User: I have a 66-residue minibinder for the pentacotripeptide-repeat region of a PRORP domain-containing protein from Brassicaceae.

Target: MITQGFVQPNHFTFSSAFKACGNLSDPRGGKQVLGHAFKRGLASNSSVANYVISMFVKSDKMEDARRAFESLSEKNLVSYNTFLDGTCRNLVFEEAFEIFREISERGLGVSAHTFASFLTGVASI

Starting design: SKIIILLKKFLKIILEMAPTIELDPETKKKIKKEVQSMLKNGPLTKEGFKKLVSKILKMVEEAKEQ

Co-folded model of the target and the binder:
């Protein structure tokens, strides 16, 4: 009865899996989970995508985080601040400035947490 | 002068960010005033900049507790 026990993954399932991969610094596992999310059409869900970005940031995989961020069709406040926080913590300041300006052009806000990350980063140089 | 150019760049970015930060208007005004003062009056040194950042971080942390 293999089909009776099958549970269809939803966006909460994928979000939890990406959170776990980020906490374990397992970007290889995260990429596998992302492939499954794409097959089910759930990778474009903004909540899922924000966890993907966070997972790659936590795993020190900023190129993968950038690709996930750039592939979003609709970026929201959480998307921008998650990625911006990552650029600040990883001292990628030219990109941080670019992302900040996009936030400003769209009339979005910078979280106090993200601003503190930026300040801490620039003070460390 | 390379360090001065970099510090001015950071200060100008902070000024540009200040209106968009999700903090109360009074805290944002204080941040803006402090950054404008350093741009106008200095000191444009690493030590002065670090003191300014520490002061701003303290303002941000205090504002978050409200």
């Amino acid at each position: 009865m293999i089909t009776q026990g099958f549970v269809q993954p939803n966006h909460f399932t994928f979000s939890s899996a990406f959170k776990a991969c980020g906490n374990l610094s397992d970007p290889r596992g995260g990429k596998q989970v992302l492939g499954h999310a794409f097959k089910r059409g759930l990778a474009s869900n903004s909540s899922v995508a924000n966890y993907v970005i966070s997972m790659f940031v936590k795993s020190d995989k900023m190129e993968d985080a950038r690709r996930a961020f750039e592939s979003l069709s609709e970026k929201n406040l959480v998307s921008y601040n998650t990625f911006l926080d990552g650029t600040c913590r990883n001292l990628v300041f030219e990109e941080a400035f670019e992302i900040f300006r996009e936030i400003s052009e769209r009339g979005l806000g910078v979280s106090a947490h993200t601003f503190a990350s930026f300040l801490t980063g620039v003070a460390s140089i | 002068s390379k360090i001065i150019i970099l510090l001015k760049k950071f200060l100008k970015i902070i000024l540009e960010m200040a209106p968009t930060i999700e903090l109360d208007p009074e805290t944002k005004k204080k941040i803006k005033k402090e950054v404008q003062s350093m741009l106008k009056n200095g000191p444009l040194t690493k030590e002065g900049f670090k003191k300014l950042v520490s002061k701003i971080l303290k303002m941000v942390e205090e504002a978050k507790e409200q």

How does it sit?

Reply: The structures and binding effects here are all computed predictions, not measurements. Residues numbered up to 66 below are the binder's, and higher numbers are the target's.

The binder's first helix lays Phe10, Ile13, Ile14 and Met17 across a hydrophobic surface that includes the target's Phe97, Phe100, Phe115 and Phe118. Its Lys9 and Glu16 form salt bridges with Glu94 and Arg101. Thr20 and Glu22 make backbone hydrogen bonds with Val110 in a target loop, while the third helix covers the stretch from Ala112 to Ala123.

User: For the first round, is M17L with K64F favourable or unfavourable for binding?

Reply: Unfavourable, by prediction. Met17 reaches the target's Phe100, Phe115 and Phe118, whereas the shorter Leu17 keeps only Phe100. In the third helix, Phe64 loses lysine's contact with Ala112. Either loss could matter, and the starting sequence remains the working design.

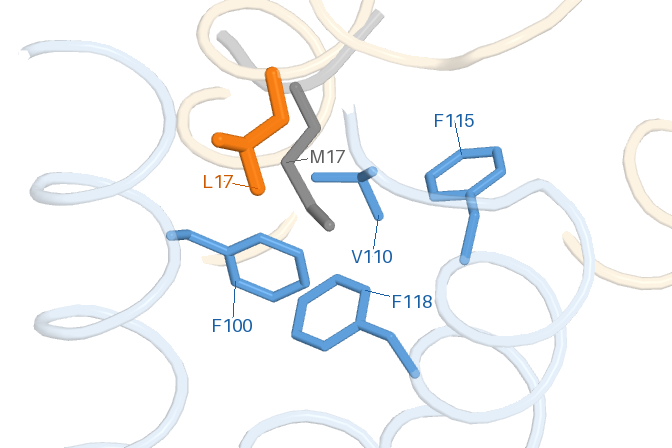
M17L near Phe100, Phe115 and Phe118, with the old side chain gray, the new one orange and target residues blue. These views use one predicted model apiece and draw its polar contacts as dashes; a bond that most other predictions lack is treated as absent in the text.

User: Do F10I and T20N improve recognition of the target?

Reply: No, predicted recognition is about the same. Ile10 trades Ile125 for Phe118, staying in hydrophobic surroundings. At the first helix's end, Asn20 replaces packing against Ser104 with a hydrogen bond. The exchanges seem to balance, and neither is kept.

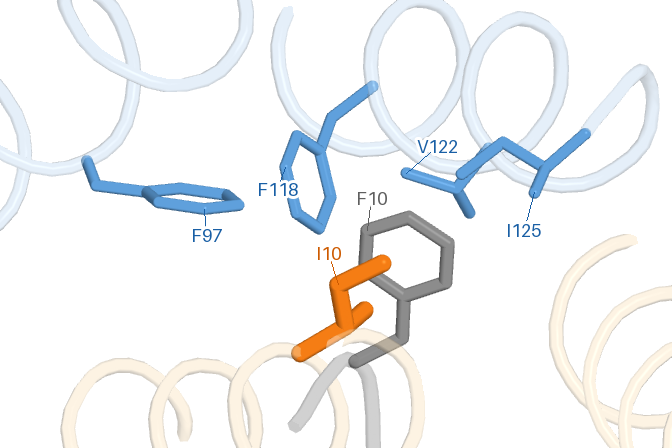
F10I beside the target's Phe97, Phe118, Val122 and Ile125.

User: I'm worried K46Y and K50L might wreck binding. Should I be?

Reply: No, they seem to leave predicted binding alone. Both third-helix lysines only graze the target. Tyr46 adds a hydrogen bond to the Ile125 backbone and Leu50 rests on Ala123, but Val53 loses Ala123. The lysines stay.

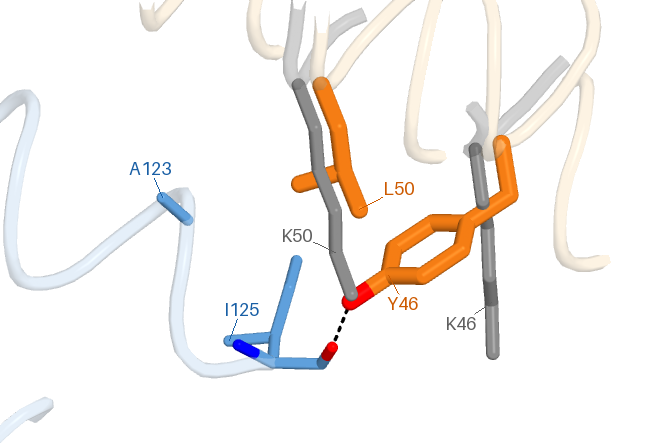
K46Y and K50L beside the target's Ala123 and Ile125.

User: I'm thinking about F10I with T20Q. Worth it?

Reply: Not for binding; no real change is expected. Ile10 again swaps Ile125 for Phe118. Gln20 both touches and hydrogen-bonds to Ser104, and keeps the backbone bond to Val110, which needs no particular side chain. Neither is adopted.

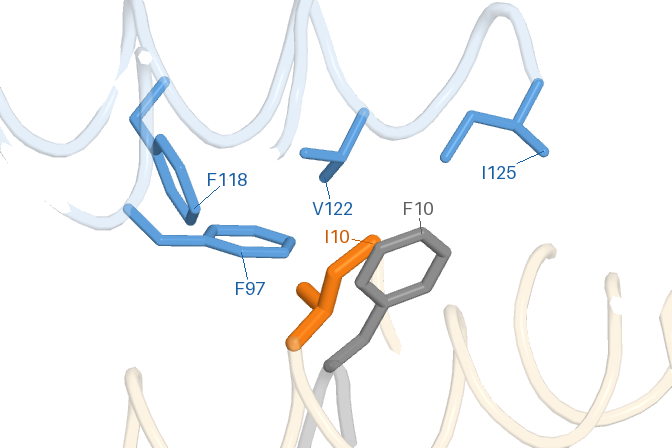
F10I among the target's Phe97, Phe118, Val122 and Ile125.

User: Do I14K, K46R and F49Q strengthen or weaken the complex?

Reply: They weaken it greatly in the prediction, leaving no reliable pose. Ile14 had rested on Phe115 and Leu119, and the third helix's Phe49 on Val122, while Lys46 was peripheral. Putting a charge and an amide against greasy surfaces is the likely cost, so the set is dropped.

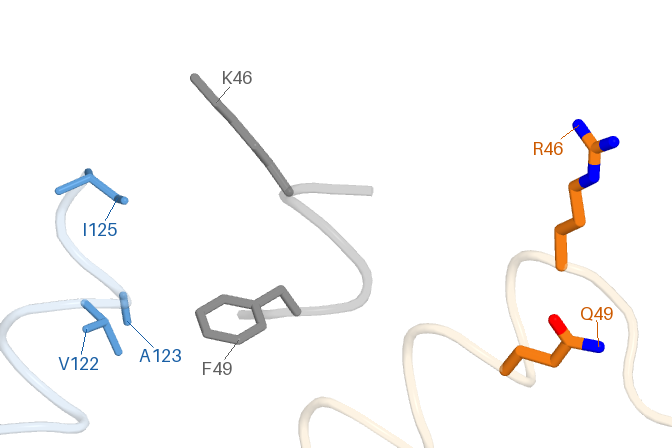
F49Q and K46R, laid onto the earlier pose, near Val122, Ala123 and Ile125.

User: Is I13F with I21V favourable or unfavourable?

Reply: Favourable, as modelled. Phe13 keeps Phe97 and Phe118 and adds Phe100, a broad ring plausibly suiting this aromatic cluster. In the binder's loop, Val21 holds Phe115 and gains Val110 and Ala112. The credit can't be divided, and both enter the working design.

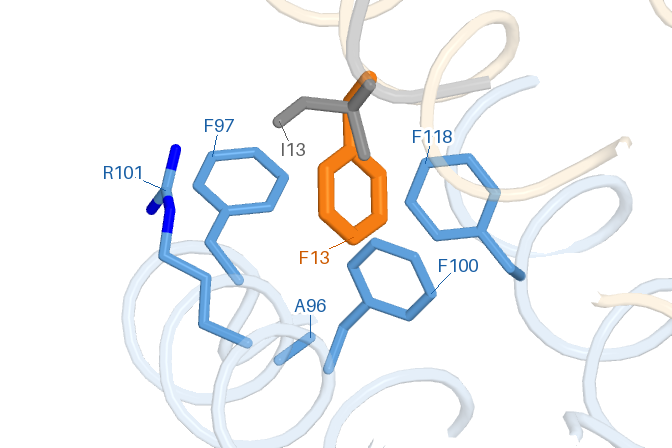
I13F among the target's Phe97, Phe100 and Phe118.

User: Do F10M, F13L and F49L confer better recognition?

Reply: No, predicted recognition worsens. Phe10 in the working design touches Phe93, Phe97, Val122 and Ile125; methionine lets go of Phe93 and Ile125. Leu13 keeps its partners and Leu49 even adds Ile125. Flat rings may fill this surface better, and all three phenylalanines stay.

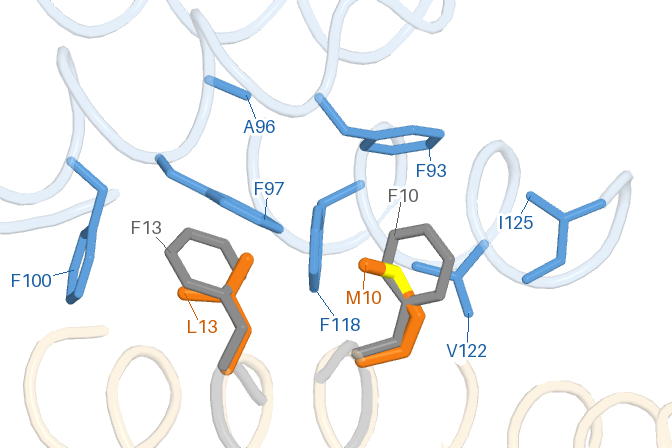
F10M and F13L near the target's Phe93, Phe97, Phe100 and Phe118.

User: Should I worry about F10M, I14K, E22I and E61N?

Reply: Yes, binding is predicted to worsen sharply, with no dependable pose. Lysine again replaces Ile14, which lay against Phe115, Phe118 and Leu119, making buried charge a suspect. But Phe10 goes too, along with the loop's Glu22 and the third helix's marginal Glu61, so the cause isn't isolated. None is kept.

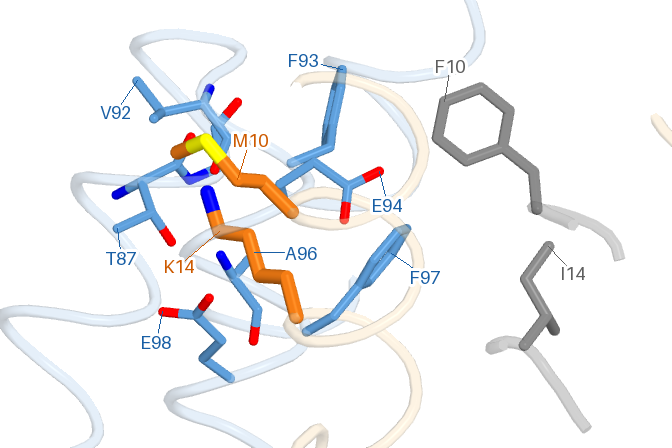
F10M and I14K, laid onto the earlier pose, with the target's Phe93, Glu94 and Phe97.

User: Are E16D, A18T, V53I and L57H worth making?

Reply: Not for binding, which is expected to hold level. The shorter Asp16 loses the Arg101 salt bridge, and Thr18, like alanine, merely brushes Phe115. In the third helix, Ile53 keeps valine's partners, while His57 retains Ala116 and Leu119 and hydrogen-bonds to Thr120. Gains may offset losses; the working design stands.

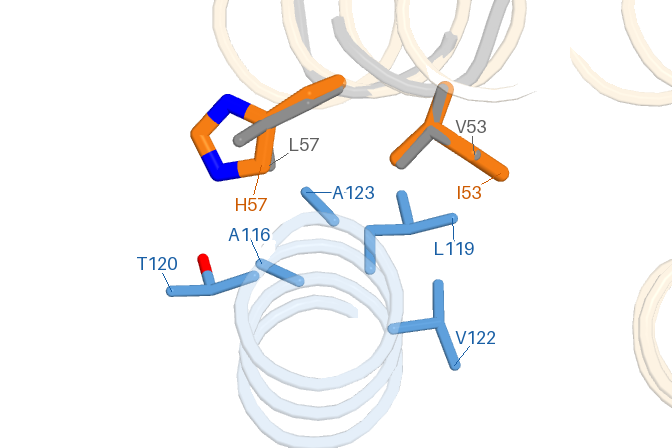
V53I and L57H along the target's Ala116, Leu119, Thr120, Val122 and Ala123.

User: Do L7M, K9R, F13L and V53E strengthen or weaken the complex?

Reply: They are predicted to weaken it severely. Position 7 has no lasting contact either way, and Arg9 and Leu13 keep their partners. Glu53 loses Val122 and sets a charge against Leu119 and Ala123, probably a poor match. Glu16's salt bridge also disappears. All are discarded.

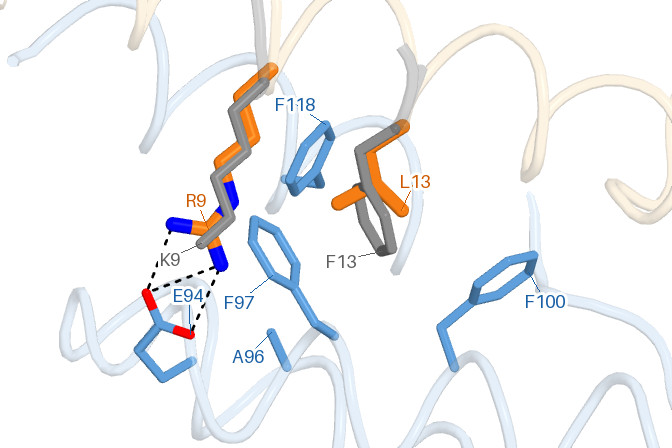
F13L and K9R near the target's Glu94, Phe97, Phe100 and Phe118.

User: Would you call K9F, M17S, K46R and E61G favourable or unfavourable?

Reply: Unfavourable in the prediction. Phe9 stays on Phe97 but cannot pair with Glu94. Little Ser17 keeps Phe100 while losing Val110 and Phe115, suggesting again that this position needs reach. Positions 46 and 61 hardly engage the target before or after. Nothing carries forward.

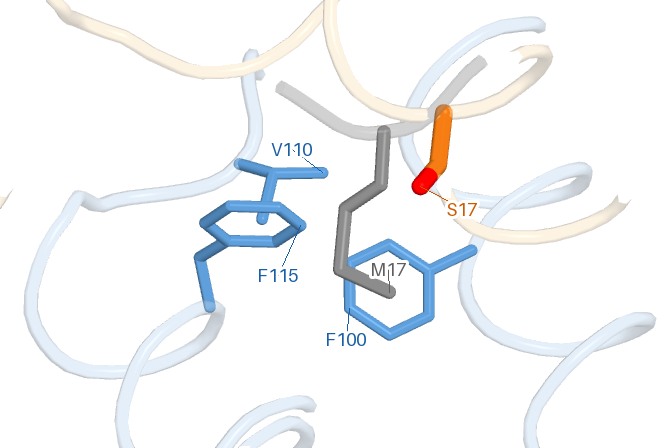
M17S beside the target's Phe100, Val110 and Phe115.

User: Does T20N with E22I improve recognition?

Reply: No, predicted recognition is essentially unaffected. Asn20 mirrors threonine's contacts, and Ile22 keeps its backbone bond while adding packing with Leu77, Gly109 and Val110. The contacts don't explain why that earns nothing, and neither is retained.

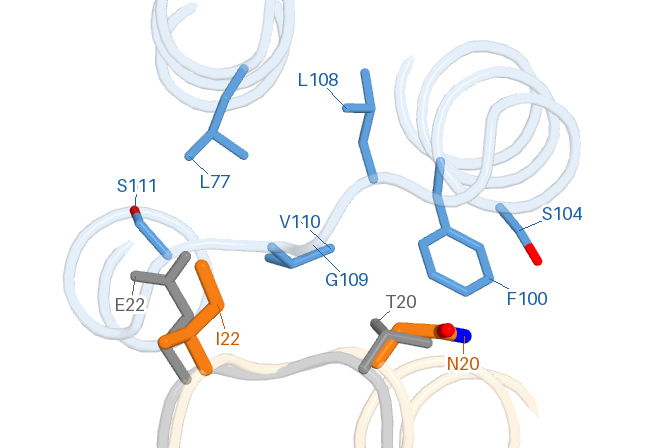
E22I and T20N near the target's Leu77, Phe100, Gly109 and Val110.

User: Could F10D, L23I, K50R and L57A wreck binding?

Reply: Yes, a large drop is predicted. Asp10 abandons Phe93, Phe97 and Ile125 and only skims Val122; a small, charged side chain is unlikely to suit that hydrophobic patch. The loop's Ile23 slips back from Ala112, Ala57 loses Ala116, and position 50's hydrogen bond moves from the Ile125 backbone to Ala123's. The working design is unchanged.

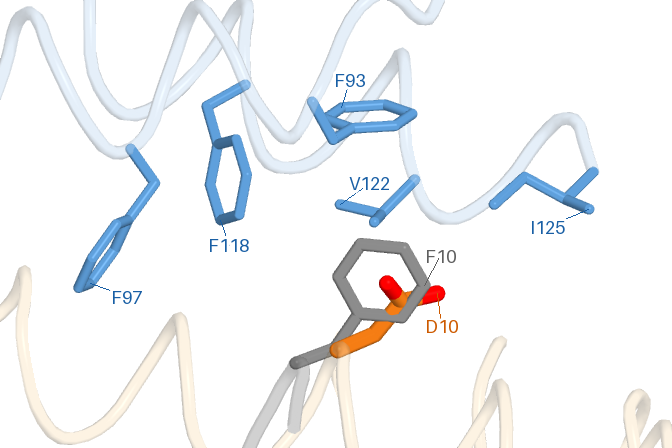
F10D facing the target's Phe93, Phe97, Val122 and Ile125.

User: I'm considering K9F, F10I, E22P and L57I. Worth it?

Reply: Probably not; predicted binding falls steeply, and no trustworthy pose emerges. Proline lacks a backbone NH, so it could disrupt position 22's bond with Val110. The Glu94 salt bridge and Phe10's ring also go, and position 57 changes shape against Leu119, so blame is uncertain. The set is dropped.

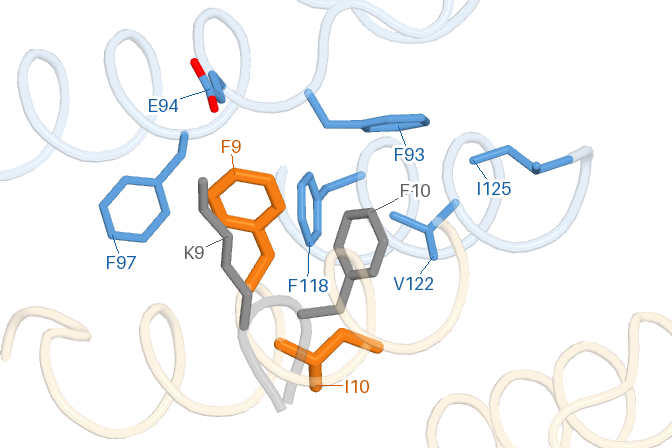
F10I and K9F with the target's Phe93, Glu94, Phe97 and Val122.

User: Do M17Y, E22F, I56L and L57I strengthen or weaken the complex?

Reply: They strengthen it, by prediction. Tyr17 keeps Phe100 and exchanges Val110 and Phe115 for Arg101 and Ser104, a more polar edge that may suit tyrosine. Phe22 preserves the backbone bond and covers Leu77, Gly109 and Val110. Leu56 and Ile57 both stay on Leu119, though 57 loses Ala116. Despite Glu16 losing its salt bridge, the four together join the working design.

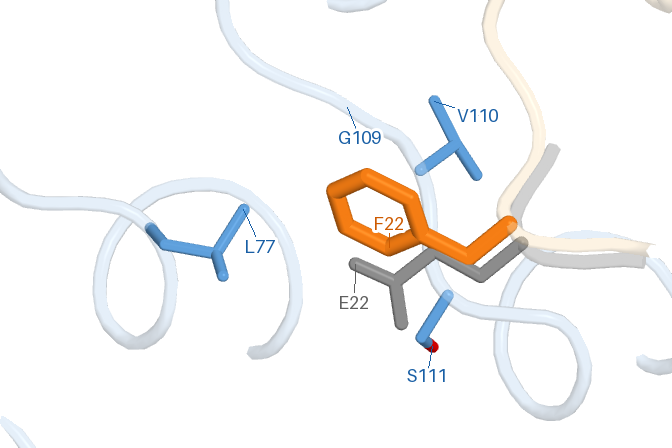
E22F against the target's Leu77, Gly109, Val110 and Ser111.

User: Are L23S, L56M and V60I favourable or unfavourable?

Reply: Strongly unfavourable as computed, and the binder shifts position. Ser23 loses Ala112, and the third helix's Ile60 leaves both Ala112 and Phe115, although Met56 gains Phe115. Phe13 comes off Phe97, and Tyr17 off Arg101 and Ser104. Leu23 and Val60 may help seat the binder; nothing is adopted.

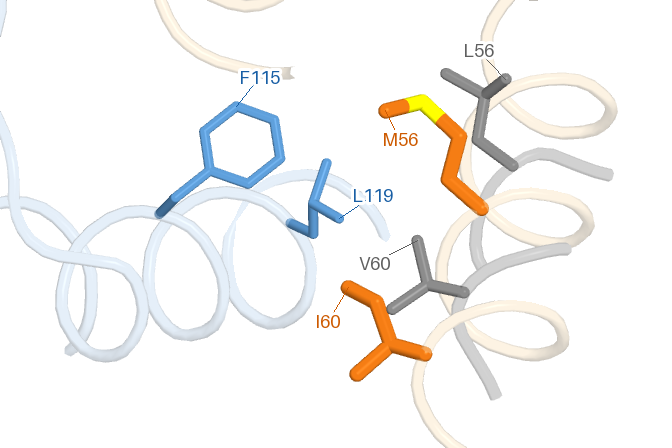
V60I and L56M near Phe115 and Leu119, with the old binder laid onto the new pose.

User: Does F10I with I57V give better recognition?

Reply: No, predicted recognition worsens. Val57 still meets Leu119, but Ile10 keeps only Val122, losing Phe93, Phe97 and Ile125. In the earlier neutral pairs it held Phe97 and reached Phe118, so its effect may depend on its neighbours. Phe10 and Ile57 stay.

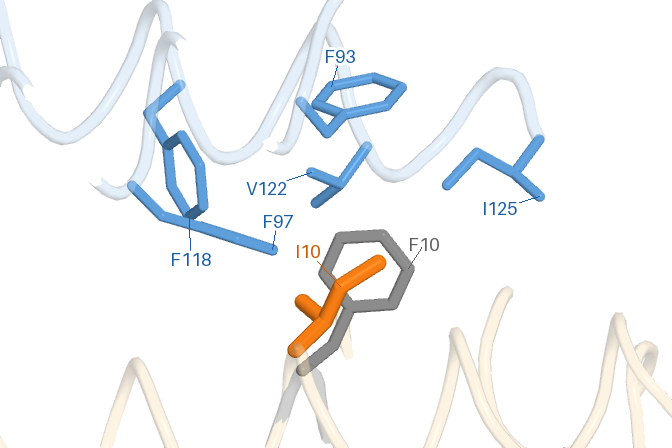
F10I opposite the target's Phe93, Phe97, Val122 and Ile125.

User: Should I be worried about L6F, K8I, T20N and F22E?

Reply: Yes, predicted binding is far worse. In the first helix, Phe6 goes from grazing Ile125 to packing with it, Phe93 and Phe97, perhaps displacing Phe10, which loses Phe93 and Ile125. Position 8 remains uninvolved, Asn20 hydrogen-bonds to Ser104, and Glu22 gives up Leu77 for Ser111. These contacts only partly explain so large a fall. None is kept.

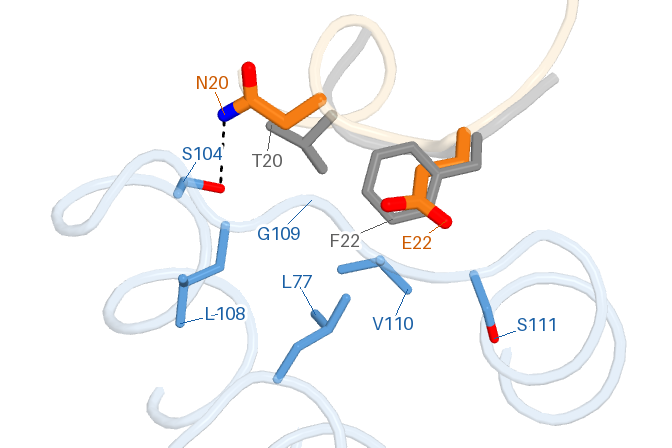
F22E and T20N near the target's Leu77, Ser104, Val110 and Ser111.

User: I'm thinking about K9F, V53I and K64M. Worth it?

Reply: Probably, yes; a gain in binding is predicted. Phe9 stays on Phe97 without the Glu94 salt bridge. Ile53 keeps Leu119, Val122 and Ala123, perhaps fitting more snugly, and Met64 extends from Ala112 to His113. Ile14 also regains Leu119. No substitution can be credited alone, and all three are carried forward.

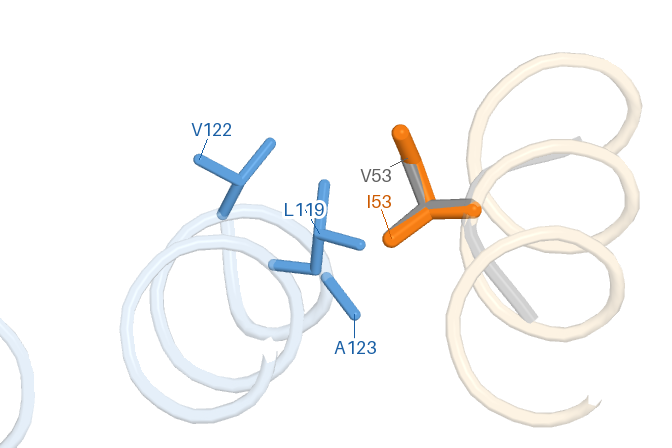
V53I against the target's Leu119, Val122 and Ala123.

User: Which design comes out best, and what does this target want?

Reply: The best carries K9F, I13F, M17Y, I21V, E22F, V53I, I56L, L57I and K64M. It is predicted to bind far better than the start, with a confidently modelled interface.

Final design: SKIIILLKFFLKFILEYAPTVFLDPETKKKIKKEVQSMLKNGPLTKEGFKKLISKLIKMVEEAMEQ

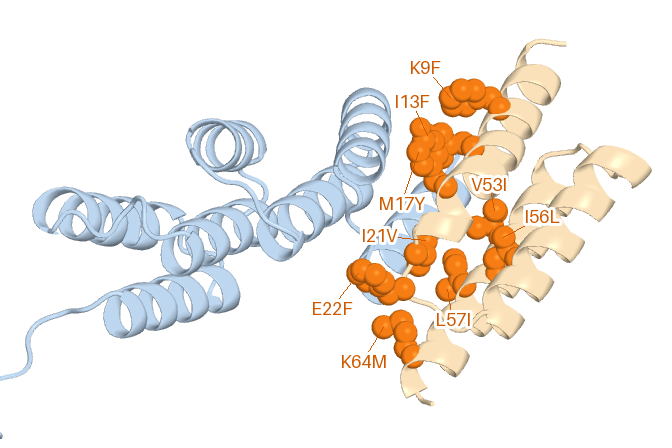
The whole final complex, target pale blue and binder pale orange, with side chains that differ from the start as orange spheres.

The predictions favour broad hydrophobic coverage, though substitutions came in groups, so preferences at single positions are inferences. On the binder's first helix, they favour phenylalanines at 9, 10 and 13 over the target's aromatic cluster, a nonpolar residue at 14 and a far-reaching one such as tyrosine at 17. The starting salt bridges appear dispensable.

Positions 20 and 22 keep their backbone bonds to the target's Val110, with Val21, Phe22 and Leu23 packing around that loop. On the third helix, Phe49, Ile53, Ile57, Val60 and Met64 supply nonpolar side chains along the target's Ala112 to Ala123.

The predictions argue against charges at binder positions 10, 14 and 53, shorter side chains at 17, proline at 22, and disturbing Leu23 and Val60 together.